Scientist: The target is a DUF559 domain-containing protein from Balneolaceae.

Target sequence: MTKWEVRLWSDLKGKQMFGFKVRRQYGIDNFIVDFYCPEKLAIEVDGDVHYYPDKAEMDKRKDQRLHEEGIQLIRLKNEDLEEDYDSTVIYLEDKFKVRAYELHKPLKVDFD

Starting minibinder: MSRGARERRLRWLRRLRRALENLLSKEEPPSPEMLLSVSFYQGLIEQAPPYVEVREEAERMSPEERRRAAEEMLREVEEEERRLEEELRRMAQ

Folding the sequences together gives this model.
Amino acid sequence: MTKWEVRLWSDLKGKQMFGFKVRRQYGIDNFIVDFYCPEKLAIEVDGDVHYYPDKAEMDKRKDQRLHEEGIQLIRLKNEDLEEDYDSTVIYLEDKFKVRAYELHKPLKVDFD
Amino acid sequence: MSRGARERRLRWLRRLRRALENLLSKEEPPSPEMLLSVSFYQGLIEQAPPYVEVREEAERMSPEERRRAAEEMLREVEEEERRLEEELRRMAQ
Repeated sequence: MTKWEVRLWSDLKGKQMFGFKVRRQYGIDNFIVDFYCPEKLAIEVDGDVHYYPDKAEMDKRKDQRLHEEGIQLIRLKNEDLEEDYDSTVIYLEDKFKVRAYELHKPLKVDFD
Repeated sequence: MSRGARERRLRWLRRLRRALENLLSKEEPPSPEMLLSVSFYQGLIEQAPPYVEVREEAERMSPEERRRAAEEMLREVEEEERRLEEELRRMAQ
């Protein structure tokens, strides 16, 4: 796992995202996403997007497959995490809030 | 509220403060999307309506209005942070 995946896990584990249980390195068919929760949210920490051949085509196939399963994929860039970790985590937390509203789930915050 | 709950709330306030400081440190004002995200986070911590409640509201704001909103949120967060720190100091008696 990359440095940013390790740090991000420290903020995702233990149901810290409003009570959502997040799993690491979750397999969906032939694809592995960095983080996944049963509410059909997937998170991927992307490195250099043009690092290897056919990445764009592989991403399109993954996006299509996840869409067919009703899974929202949230892509976080390493450079955003490096430049502004706290804002990126807050952005991610907003995505969990939106999902909770879509499912009519109460938001759980651990400081109450 | 327990000492542990106060410490966790303080951790969330400090994250929000750092995010707002970073957004304001840039030459470009906060984007509408980022302003909405920090407003949501502020609303959860304060258990109050977000500073900016809907995406369309953030998108209609000028760049300068977005900067001022972030500045106002930062002042509020700093005040709440200080209040909570004082509460924790009193509990350490």

Colleague: All the structures and binding outcomes here are computed, not measured.

Scientist: What happens with lysine in place of Ala5, which rests against the target's Phe111 from the binder's first helix?

Colleague: The calculation has no real preference, so the starting design remains the incumbent. Lys5 keeps that contact and reaches target Asp112, while binder Ile45 meets target Phe111, all without evident benefit.

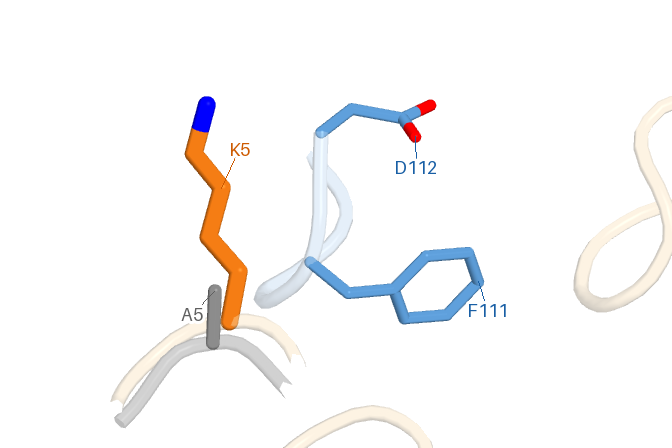
Lysine in place of Ala5 near target Phe111 and Asp112, with the old side chain gray, the new one orange and target residues blue. Dashes in these pictures mark polar contacts in a single prediction; a bond that most other predictions lack is treated as absent in the text.

Scientist: And lysine in place of Trp12, with isoleucine in place of Met34? The tryptophan lies against target Phe18 and Phe111, and the methionine, in the second helix, against target Ser87.

Colleague: This variant is far more likely to bind, by the model, and becomes the incumbent. Lys12 still touches target Phe111 and forms a salt bridge with target Glu93, while Ile34 makes no lasting contact. Lysine may suit a spot between an aromatic ring and an acid, though the edits share the credit.

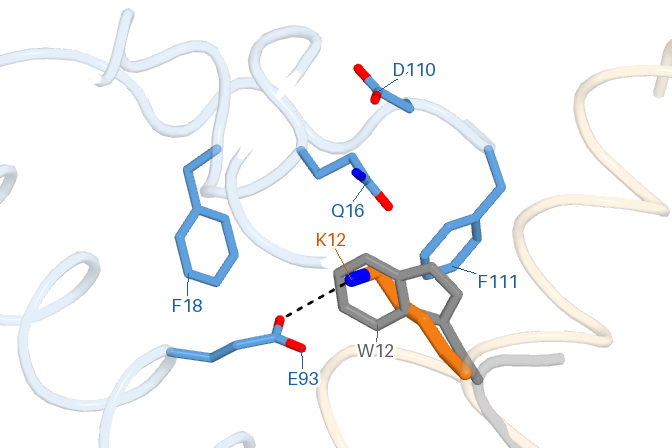
Lysine in place of Trp12, amid target Phe18, Glu93 and Phe111.

Scientist: What about lysine in place of Ala19, which touches target Asp86, and methionine in place of Leu44, which touches target Phe18?

Colleague: The calculation strongly disfavors the pair and cannot place the binder reliably. Lysine may be too long for position 19, but the methionine could also be responsible.

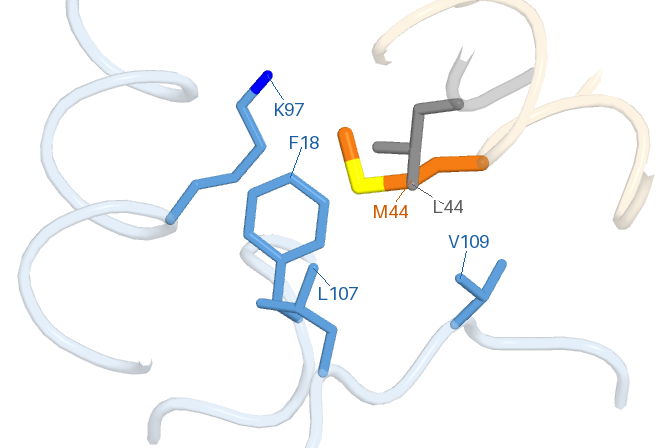
Methionine in place of Leu44, near target Phe18, Lys97 and Leu107.

Scientist: Binder Arg15 forms salt bridges with target Asp11 and Asp86 and lies along target Val89 and Ile90. Suppose we take glutamate in place of Arg15, and valine in place of Leu23, which grazes target Ser87?

Colleague: Binding becomes far less likely, by the model, and no dependable arrangement emerges. Glutamate would face acids that probably repel it, although valine's part is unknown.

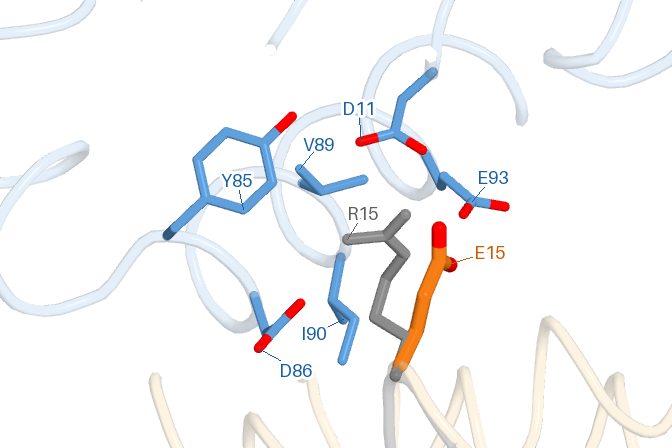
Glutamate in place of Arg15, laid onto the earlier pose near target Asp11 and Asp86.

Scientist: How about glutamate in place of Arg8 and phenylalanine in place of Arg9? The former hydrogen-bonds to the backbone of target Asp110, and the latter leans on target Phe111.

Colleague: That variant is disfavored by the calculation. Phe9 keeps its neighbor, but Glu8 loses contact, and binder Gln47 loses its hydrogen bond to target Asp112. Added negative charge probably suits this acidic tail poorly.

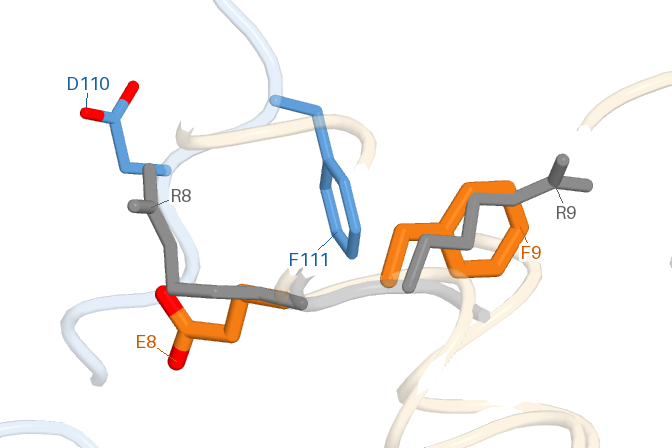
Glutamate in place of Arg8 and phenylalanine in place of Arg9, beside target Asp110 and Phe111.

Scientist: Take lysine in place of Arg18, which pairs with target Asp86, and isoleucine in place of Gln47, the loop residue bonded to target Asp112.

Colleague: By the model, the result is less likely to bind. Lys18 touches target Asp86 without a salt bridge, and Ile47 has no stable partner. Either lost polar interaction could account for it.

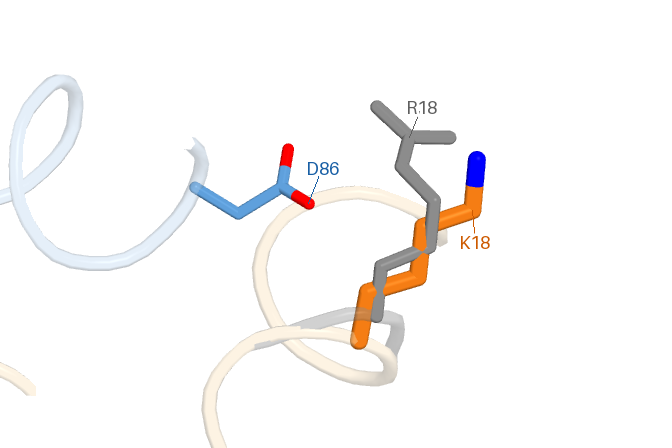
Lysine in place of Arg18, beside target Asp86.

Scientist: What of serine in place of Ala19, next to target Asp86, and leucine in place of Ile45, next to target Phe111?

Colleague: The calculation disfavors them. Ser19 gains a hydrogen bond to target Ser87, but Leu45 leaves target Phe111 and only brushes target Val109. The lost nonpolar contact may outweigh the new bond.

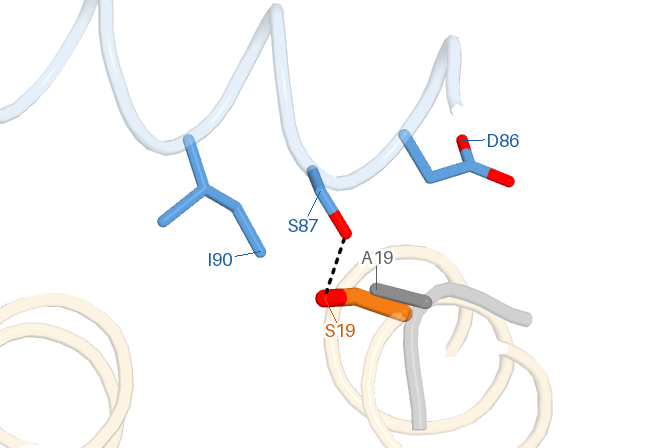
Serine in place of Ala19, near target Asp86, Ser87 and Ile90.

Scientist: And arginine in place of Leu44, with valine in place of Ile45? The old residues meet target Phe18 and Phe111, respectively.

Colleague: This design is less likely to bind, by the model. Neither new residue holds a contact, and binder Arg9 and Lys12 also lose target Phe111. A charged side chain and a shorter one probably cover these rings poorly.

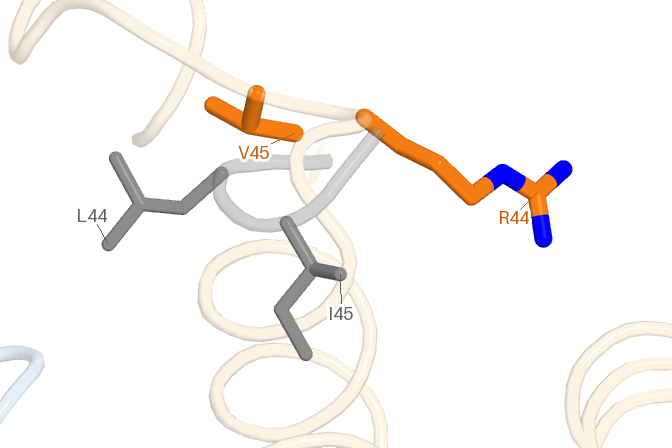
Arginine in place of Leu44 and valine in place of Ile45, with the old binder laid onto the new pose.

Scientist: Consider tryptophan in place of Lys12, which contacts target Glu93 and Phe111, plus proline in place of Gln47, the partner of target Asp112.

Colleague: The pair is heavily disfavored by the calculation, which finds no convincing complex. Neither replacement can reproduce the old polar interaction. Since the starting design docks with Trp12, proline may add to the damage by constraining the loop.

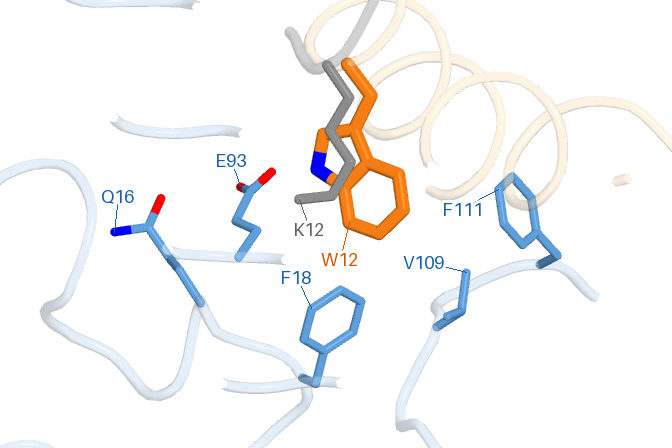
Tryptophan in place of Lys12, near target Phe18, Glu93 and Phe111.

Scientist: Binder Asn22 hydrogen-bonds to target Asp84 and the backbone of target Glu83, and binder Lys26 pairs with that same aspartate. What about tyrosine in place of Asn22 and arginine in place of Lys26?

Colleague: They make binding less likely, by the model. Tyr22 lies against both acids without the hydrogen bonds, and Arg26 loses contact. Bulk seems a poor substitute for well-placed polar groups here.

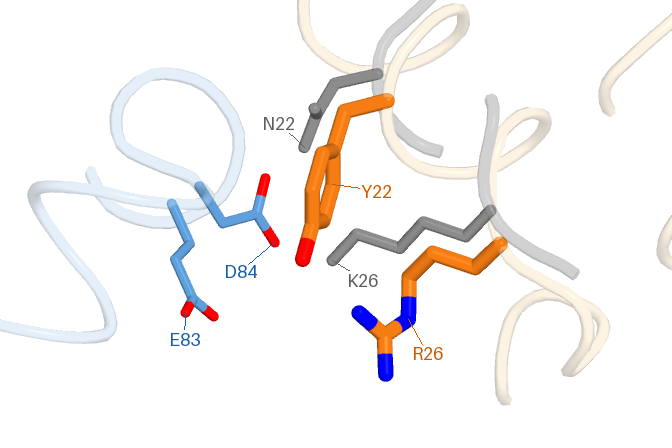
Tyrosine in place of Asn22 and arginine in place of Lys26, by target Glu83 and Asp84.

Scientist: What follows from lysine in place of Arg15, which bridges target Asp11 and Asp86, and arginine in place of Ala19, also beside target Asp86?

Colleague: The calculation disfavors this by a wide margin, leaving the binder's placement uncertain. Lysine may not span the acids as arginine's broad head does, or Arg19 may crowd the interface.

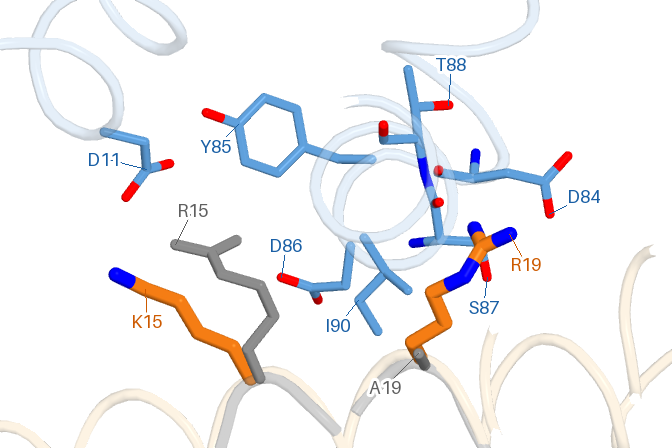
Lysine in place of Arg15 and arginine in place of Ala19, laid onto the earlier pose near target Asp11, Asp86 and Ser87.

Scientist: And arginine in place of Ala5, against target Phe111, with arginine in place of Leu16, which skims target Ile90?

Colleague: The variant is less likely to bind, by the model. Arg16 touches target Ile90 and pairs with target Glu93, while Arg5 just grazes target Asp110. The binder shifts, separating its Arg9 from target Phe111 and its Tyr41 from target Ile90, which may cost more than the salt bridge provides.

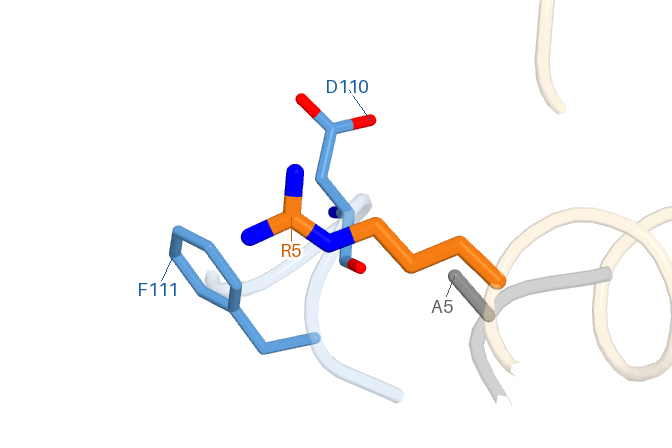
Arginine in place of Ala5, near target Asp110 and Phe111.

Scientist: How about glycine in place of Ala5 and histidine in place of Lys12? Both old residues touch target Phe111, and the lysine pairs with target Glu93.

Colleague: These edits are disfavored by the calculation. His12 keeps the ring contact and hydrogen-bonds to target Asp110, but the salt bridge is gone, and Gly5 makes only faint contact. That lost bridge may matter, as may glycine's tendency to loosen helices.

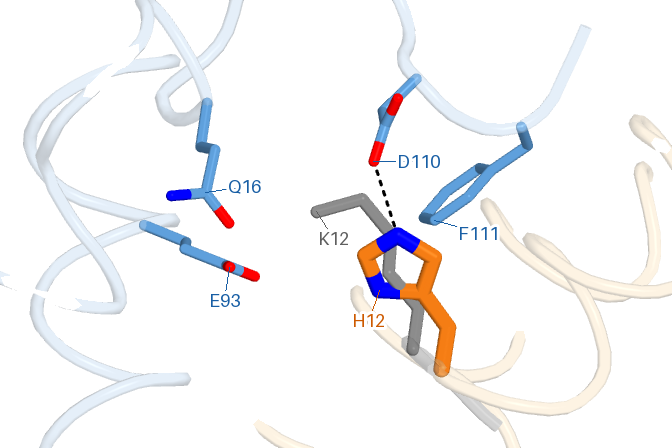
Histidine in place of Lys12, among target Glu93, Asp110 and Phe111.

Scientist: What about methionine in place of Tyr41, which lies against target Ile90 and Glu93 and hydrogen-bonds to the latter?

Colleague: The calculation favors it, making this the incumbent. Met41 keeps both neighbors without the hydrogen bond. Binder Glu33 now reaches target Tyr91 and Lys95, and binder Ile34 meets target Ser87. A slimmer, flexible side chain probably lets the second helix settle against the target.

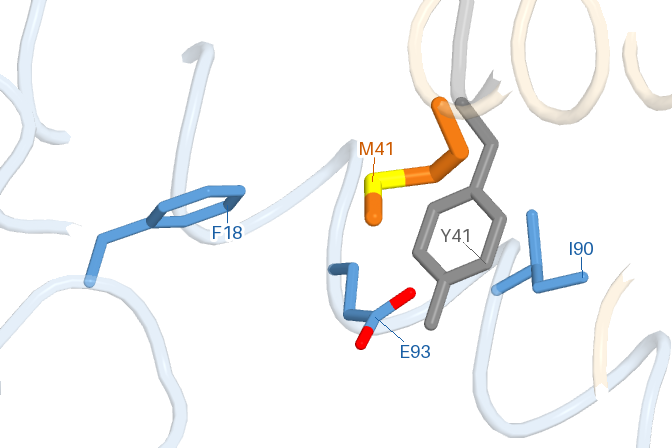
Methionine in place of Tyr41, near target Phe18, Ile90 and Glu93.

Scientist: Suppose we combine lysine in place of Ala5, now barely reaching target Phe111 and Asp112, with isoleucine in place of Phe40, which touches target Phe18, Lys97 and Leu107?

Colleague: The combination is more likely to bind, by the model, and takes over as incumbent. Lys5 hydrogen-bonds to the backbone of target Asp112, and Ile40 keeps only target Lys97. Binder Glu33 loses its salt bridge but bonds to target Tyr91, which binder Ile34 and Ser37 also meet. The second helix may sit better, but Lys5 was neutral only in a different background, so Ile40 cannot take sole credit.

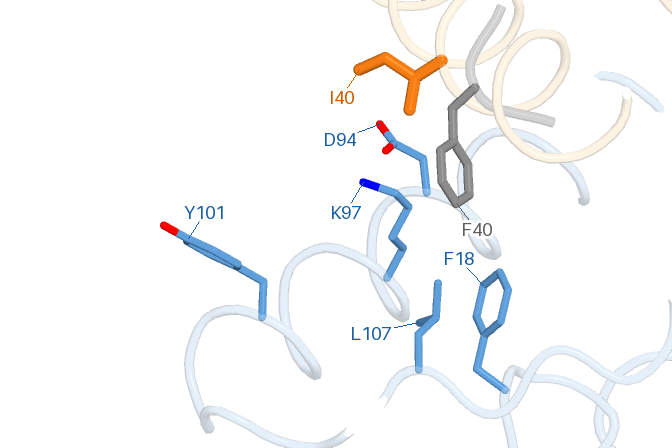
Isoleucine in place of Phe40, near target Phe18, Lys97 and Leu107.

Scientist: And lysine in place of Arg8, with isoleucine in place of Arg18? The first bonds to the backbone of target Asp110, and the second pairs with target Asp86.

Colleague: Here the calculation disfavors the variant. Lys8 touches target Asp110 and Phe111 without the hydrogen bond, and Ile18 scarcely reaches target Asp86. Arginine's reach and bonding geometry appear useful at one or both sites.

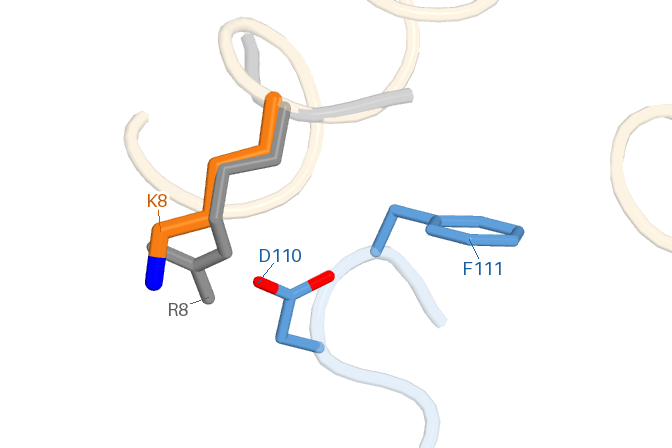
Lysine in place of Arg8, beside target Asp110 and Phe111.

Scientist: What about tyrosine in place of Met41, now among target Phe18, Ile90, Glu93 and Asp94, plus arginine in place of Glu76, which has no regular contact from the fourth helix?

Colleague: By the model, binding is far less likely, with no trustworthy docking. Earlier designs accommodate Tyr41, so the ring may conflict with the later edits, or Arg76 may disturb the binder itself.

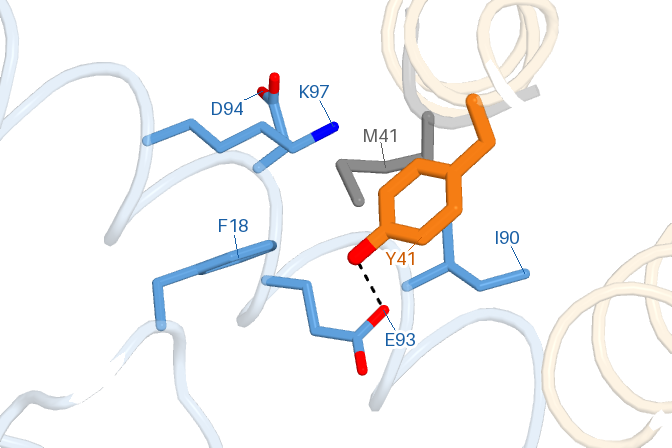
Tyrosine in place of Met41, near target Phe18, Ile90, Glu93 and Asp94.

Scientist: Take methionine in place of Arg15, the partner of target Asp11 and Asp86, and phenylalanine in place of Leu16, which rests on target Ile90.

Colleague: This is strongly disfavored by the calculation, and the binder finds no reliable position. Methionine cannot form the salt bridges, and phenylalanine may be too bulky. Every replacement of Arg15 fares badly, though always alongside another edit.

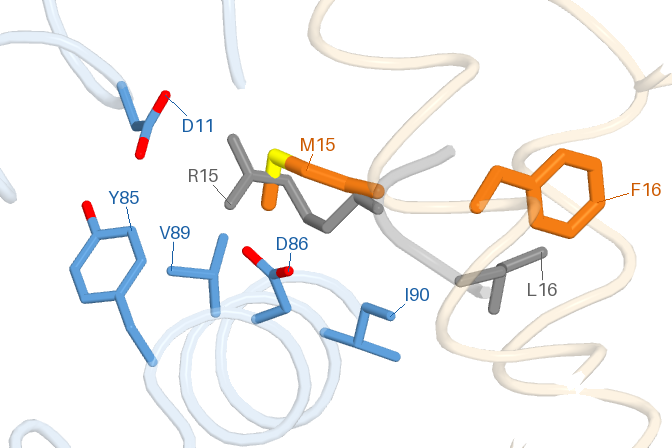
Methionine in place of Arg15 and phenylalanine in place of Leu16, near target Asp11, Asp86 and Ile90.

Scientist: And alanine in place of Ser25, a first-helix residue with no lasting target contact?

Colleague: That leaves the design less likely to bind, by the model. Ala25 has no lasting contact either, so the contacts do not explain it.

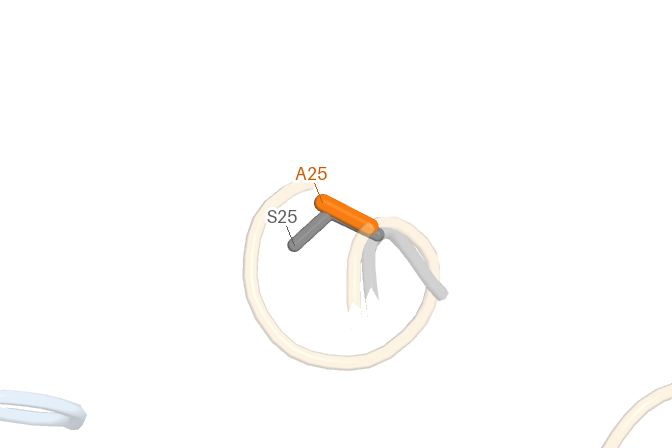
Alanine in place of Ser25, with no target residue close enough to draw.

Scientist: Which design comes out best overall?

Colleague: The incumbent carrying Lys5, Lys12, Ile34, Ile40 and Met41. It is far more likely to bind than the start, by the model, and its interface is confidently predicted.

Final sequence: MSRGKRERRLRKLRRLRRALENLLSKEEPPSPEILLSVSIMQGLIEQAPPYVEVREEAERMSPEERRRAAEEMLREVEEEERRLEEELRRMAQ

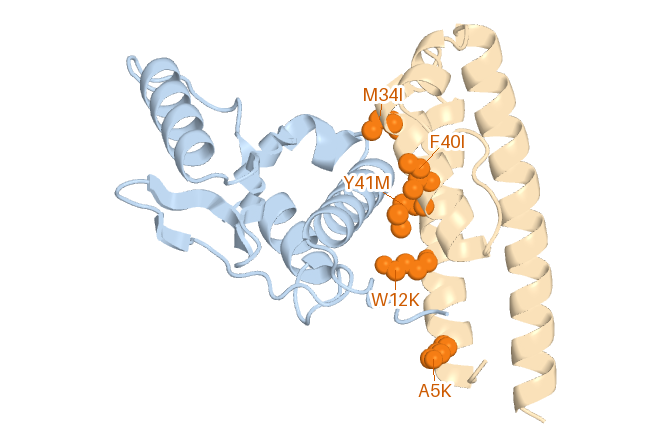
The final complex, with the target pale blue, the binder pale orange and side chains that differ from the start as orange spheres.

Scientist: So what does this target want from a binder?

Colleague: The predictions favor a positively charged first helix facing the target's acids. That means binder Arg15 between target Asp11 and Asp86, binder Arg18 at target Asp86, binder Lys12 at target Glu93, and binder Arg8 at the backbone of target Asp110. Binder Asn22 and Lys26 engage target Asp84, while binder Lys5 and Gln47 bond to target Asp112.

On the second helix, they favor nonpolar side chains of moderate size: binder Met41 over target Ile90, binder Ile40 by target Lys97, and binder Leu44 and Ile45 covering target Phe18 and Phe111.

They disfavor acids at binder positions 8 and 15, long side chains at 19, and lysine as a stand-in for the key arginines. Most of that evidence comes from paired edits, so individual preferences are tentative. A new hydrogen bond or salt bridge seems a poor trade when existing nonpolar contacts are lost.